The target is a nuclease from Rhodobacterales.

Target sequence: MIRAAALALCAAAPAAAQDVVCLGTAPNWSLRITGDTARLRTTREIDFDIPHRARAEGRDWPRALTLIGLRDSAVVVLDRLQCDAHPVTAHVLTQRGTTPILLTGCCEVVR

Starting minibinder: QVAEIEIKFKFRKYKNPKEFLKRFQRQEKFLEAFLDALKKRRKDDDDDESAKSLEEAIEELLKDYKELQKLIKKEIKKRQ

Every structure and binding outcome here comes from computation, not measurement.

## Step 1: F34N+S50H

The binder's Phe34, on helix 2, rests against target Leu93 and Leu102, while Ser50, on helix 3, hydrogen-bonds to target His91. With F34N+S50H installed, the design is predicted to be a far superior binder. It becomes the template, the design that further mutations build on.

Asn34 keeps only the Leu93 contact, but His50 spreads across target Leu81, Thr89 and His91. The ring's broader coverage may explain the gain, though neither mutation is tested alone.

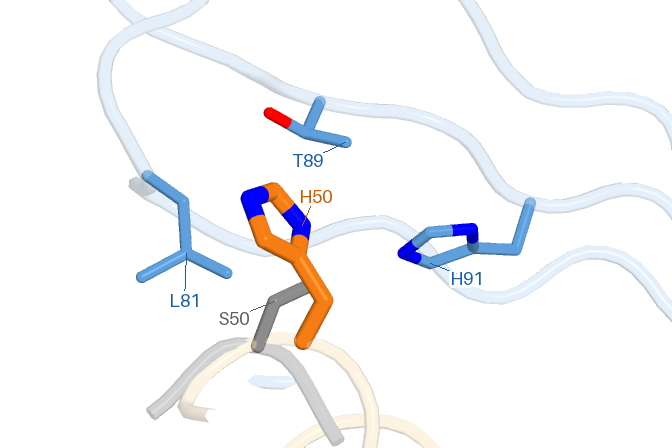
S50H beside target Leu81, Thr89 and His91, with the old side chain gray, the new one orange and target residues blue. These views use one predicted model apiece and draw its polar contacts as dashes; only those that persist from model to model count as bonds in the text.

## Step 2: K8I+R12A

On binder helix 1, Lys8 only grazes target Pro51, and Arg12 makes no lasting contact. For the K8I+R12A variant, predicted affinity falls sharply relative to the template, which stays in place.

Neither new side chain settles on the target, so direct contacts do not explain the loss.

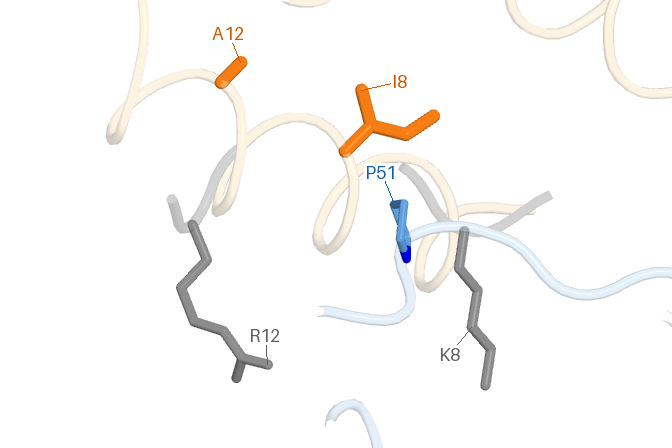
K8I+R12A and target Pro51, with the old binder overlaid on the new pose.

## Step 3: E60F

Glu60, on binder helix 3, lies against target Arg55 and Ala56. Set against the template, the E60F variant shows superior predicted binding, and the mutation is carried forward.

Phe60 keeps those neighbors and adds target Ala54, Pro62 and Ala64. Alanines and a proline make a nonpolar surface, which probably suits an aromatic ring better than a carboxylate, even with an arginine nearby.

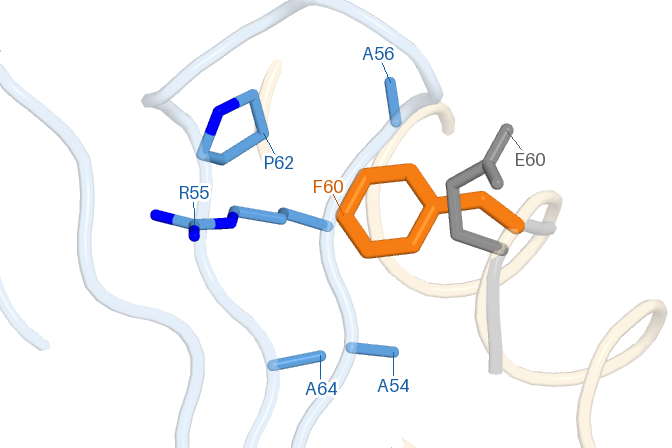
E60F with target Ala54, Arg55, Ala56, Pro62 and Ala64.

## Step 4: A57V+L61H

In the middle of binder helix 3, Ala57 touches target Pro62 and Val77, and Leu61 touches target Ala64 and Val75. A57V+L61H is a large predicted loss for binding and is dropped.

The variant cannot be placed reliably on the target, so its contacts are unknown. Valine may crowd a tight spot, and histidine may be too polar for its surroundings.

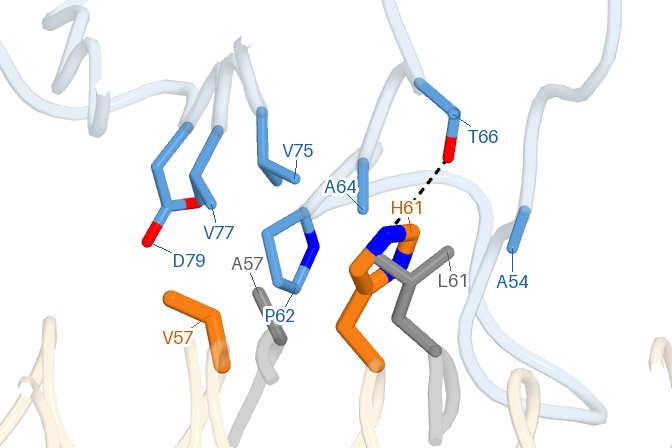
A57V+L61H with target Ala54, Pro62, Ala64, Thr66, Val75, Val77 and Asp79.

## Step 5: L61H

Now binder Leu61, the partner of target Ala64 and Val75, changes on its own. Versus the template, L61H is predicted to bind far worse, so leucine stays.

His61 keeps both partners and even adds a hydrogen bond to target Thr66, while binder His50 loses its packing against target His91. The new bond probably cannot repay the cost of burying a polar ring among nonpolar side chains. This mutation could account for step 4 by itself, leaving the effect of A57V open.

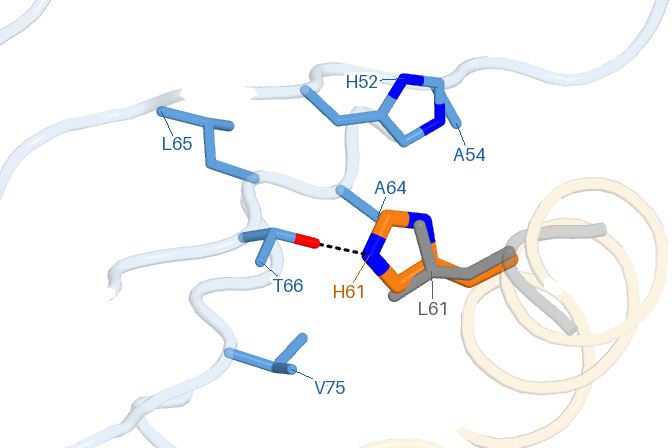
L61H with target His52, Ala54, Ala64, Leu65, Thr66 and Val75.

## Step 6: L54F

Leu54, on binder helix 3, nestles among target Val77, His91, Leu93 and Leu102. With L54F installed, the design is expected to be an inferior binder, and the template keeps leucine.

Phe54 reaches the same residues, but binder His50, Ser53 and Ile58 lose packing against target His91, Asp79 and Leu93, respectively. Leucine may already fill this space, so that a larger ring nudges its neighbors away.

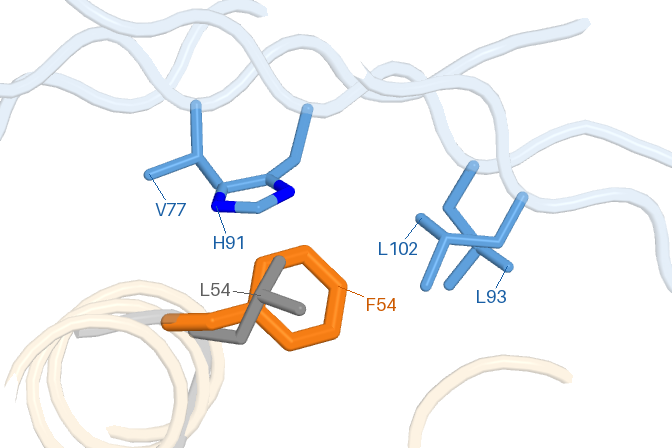
L54F with target Val77, His91, Leu93 and Leu102.

## Step 7: R26L+D64F

The binder's Arg26, on helix 2, has no stable target partner, whereas Asp64, on helix 3, leans on target His52 and hydrogen-bonds to it. For R26L+D64F, computed affinity falls far below the template's, and the pair is discarded.

No dependable bound structure emerges. Phenylalanine cannot replace aspartate's hydrogen bond, which is a plausible cause, but R26L may also contribute.

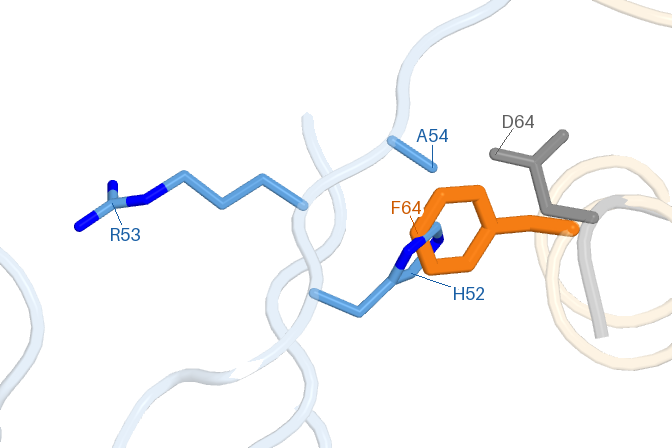
D64F overlaid on the earlier design's pose, near target His52, Arg53 and Ala54.

## Step 8: N34Y

In the template, Asn34 on helix 2 only brushes target Leu93. When the N34Y variant is set against it, predicted binding is about the same, and asparagine stays.

Tyr34 makes fuller contact with Leu93, while small contacts come and go elsewhere. Restoring an aromatic ring brings no clear benefit, suggesting that this position carries little of the interface.

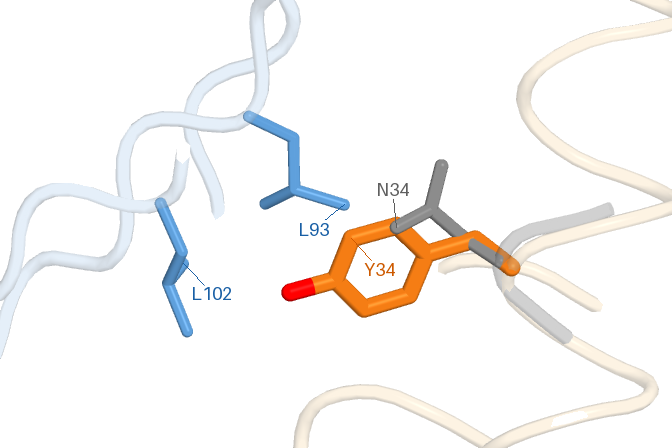
N34Y with target Leu93 and Leu102.

## Step 9: Q27R+A57W

Gln27, on binder helix 2, touches target Val75 and hydrogen-bonds to the backbone of target Ala74. Binder Ala57 sits against target Pro62 and Val77. Q27R+A57W is a heavy loss for modelled binding and is not kept.

The binder's placement is too uncertain to read contacts from. Tryptophan may be too large for a space occupied by a methyl group, or arginine may put charge against a nonpolar surface.

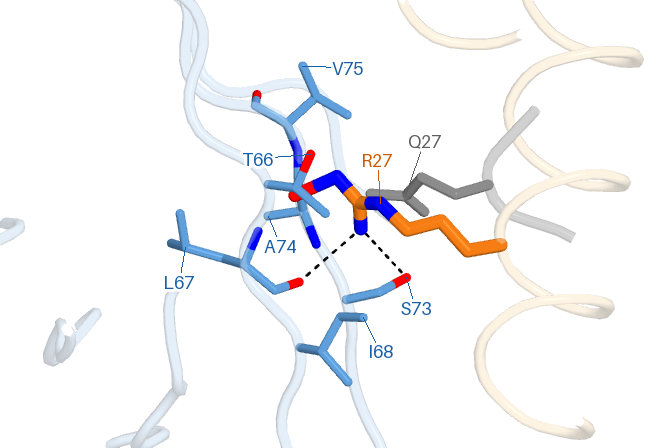
Q27R with target Thr66, Leu67, Ile68, Ser73, Ala74 and Val75.

## Step 10: A3L+Y65L

The binder's Ala3, on helix 1, has no regular contact with the target. Its Tyr65, on helix 3, both touches and hydrogen-bonds to target Thr66. Versus the template, A3L+Y65L is predicted to bind far worse and is set aside.

Leu3 merely skims target Arg55, and Leu65 trades Thr66 for glancing contacts with target Val75 and Leu93. Losing tyrosine's reach and hydroxyl is the likelier cause, although the pair does not isolate it.

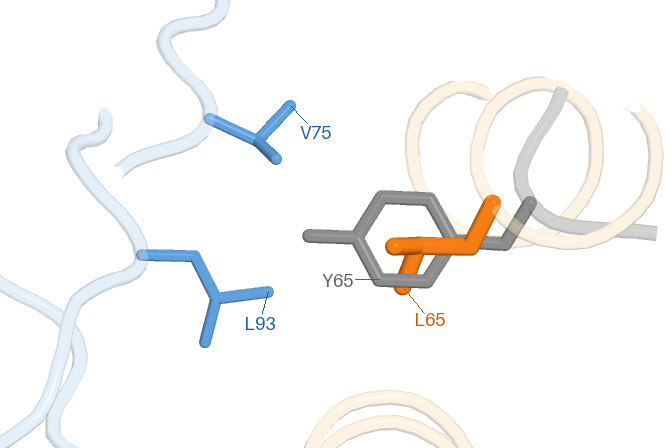
Y65L with target Val75 and Leu93, the old binder overlaid on the new pose.

## Step 11: E49W+S53I

Early in binder helix 3, Glu49 touches target Leu81, and Ser53 hydrogen-bonds to target Asp79. With E49W+S53I installed, the design is predicted to be a far inferior binder, so the template stands.

Trp49 contacts target Leu81 and His91, but Ile53 only grazes target Val77, Asp79 and His91. Replacing a small hydrogen-bond donor with a branched hydrocarbon may leave the aspartate unsatisfied, though the tryptophan could share the blame.

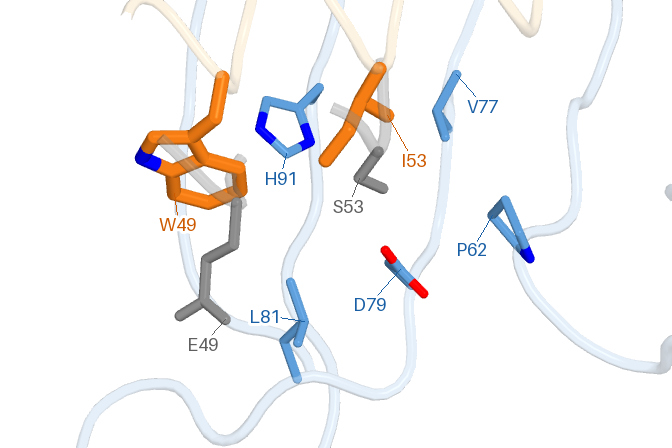
E49W+S53I with target Pro62, Val77, Asp79, Leu81 and His91.

## Step 12: E56D+L61F

On binder helix 3, Glu56 forms a salt bridge with target Arg59 and touches target Pro62, while Leu61 meets target Ala64 and Val75. For E56D+L61F, predicted affinity falls steeply relative to the template, and neither mutation is kept.

The shorter Asp56 loses touch with the target. Phe61 adds target His52, Ala54 and Leu65, but binder Glu49 and His50 lose packing against target Leu81 and His91. The ring may shift the helix, and the lost reach at position 56 may matter too.

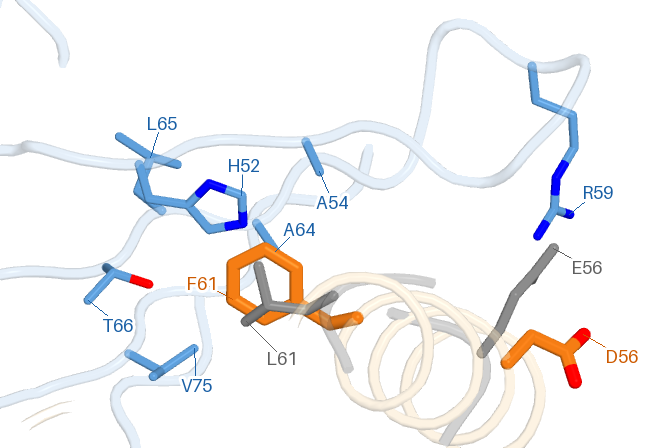
E56D+L61F with target His52, Ala54, Arg59, Ala64, Leu65, Thr66 and Val75.

## Step 13: E56L

Binder Glu56, with its salt bridge to target Arg59 and contact with target Pro62, now becomes leucine. Set against the template, E56L is essentially indistinguishable in predicted binding, and glutamate is retained.

Leu56 lies against both residues without carrying a charge. The salt bridge therefore looks dispensable, at least when packing takes its place.

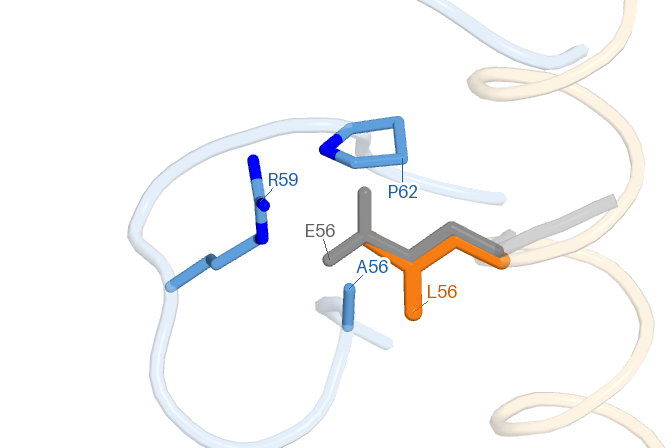
E56L with target Ala56, Arg59 and Pro62.

## Step 14: S53K

Binder Ser53 tucks against target Asp79 and hydrogen-bonds to it. S53K is a large predicted loss for binding, so serine stays.

The variant has no trustworthy bound arrangement. Lysine could in principle pair with aspartate, but it may be too long for such close quarters. Together with step 11, this suggests a need for a small polar side chain.

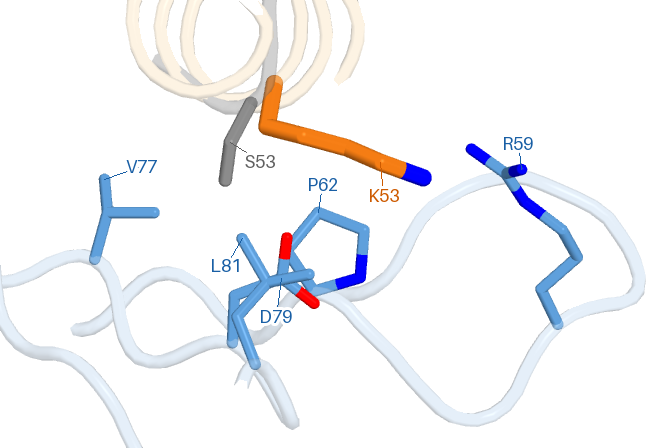
S53K with target Arg59, Pro62, Val77, Asp79 and Leu81.

## Step 15: A3Q+Q27L

Binder Ala3 lacks a steady partner, while Gln27 contacts target Val75 and hydrogen-bonds to the target backbone at Ala74. Versus the template, A3Q+Q27L is predicted to bind better and becomes the new template.

Gln3 still makes no lasting contact, and Leu27 settles against target Ile68 and Ser73. Nonpolar packing may be worth more here than glutamine's hydrogen bond, though an indirect effect of A3Q cannot be excluded.

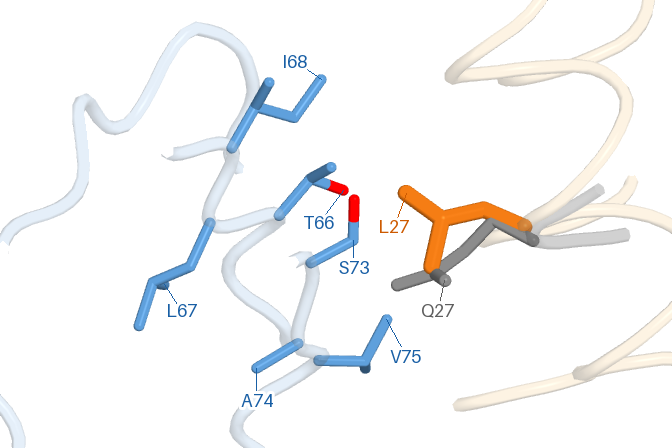
Q27L with target Thr66, Leu67, Ile68, Ser73, Ala74 and Val75.

## Step 16: F60E+D64F

Binder Phe60 covers target Ala54, Arg55, Ala56, Pro62 and Ala64, and binder Asp64 hydrogen-bonds to target His52. With F60E+D64F installed, the design is expected to be a far inferior binder, and the template is unchanged.

The modelled complex is too uncertain to assign contacts. F60E undoes the gain of step 3, and D64F again removes a hydrogen-bonding group, so both may contribute.

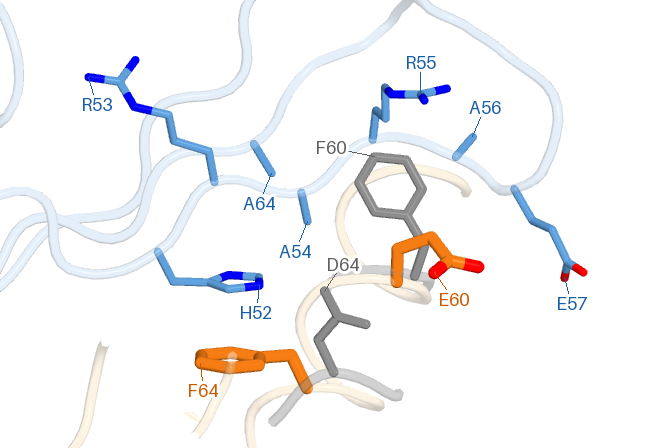
F60E+D64F with target His52, Arg53, Ala54, Arg55, Ala56, Glu57 and Ala64.

## What this target wants

The best design comes from step 15. It carries A3Q+Q27L+F34N+S50H+E60F and is predicted to bind far better than the starting minibinder, with a confidently modelled interface.

Final sequence: QVQEIEIKFKFRKYKNPKEFLKRFQRLEKFLEANLDALKKRRKDDDDDEHAKSLEEAIEFLLKDYKELQKLIKKEIKKRQ

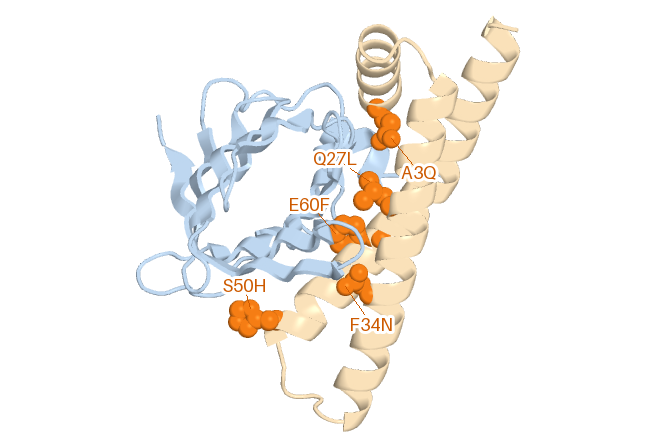
The final complex, with the target pale blue, the binder pale orange and side chains that differ from the start as orange spheres.

The predictions favor a binder whose helix 3 lays well-sized nonpolar side chains across the target's strands: an aromatic ring at position 60, leucines at 54 and 61, and probably a small residue at 57. Around these, they favor keeping binder His50, Ser53, Asp64 and Tyr65, which hydrogen-bond to target His91, Asp79, His52 and Thr66, respectively. Of these polar positions, only 53 is tested alone.

On binder helix 2, the predictions lean toward leucine at 27. Phe20, Phe24, Phe30 and Leu31 add nonpolar packing and Arg23 hydrogen-bonds to the target backbone, although none of these is varied. Binder positions 34 and 56 appear to allow some choice.

The predictions argue against extra bulk at binder positions 53 and 54, a polar ring at 61 and, less certainly, larger side chains at 57 and 61 or nonpolar replacements at 64 and 65. They also favor keeping the Lys8 and Arg12 pair, despite its scant contact with the target. Overall, they reward side chains that match the size and polarity of their site over those that simply touch more of it.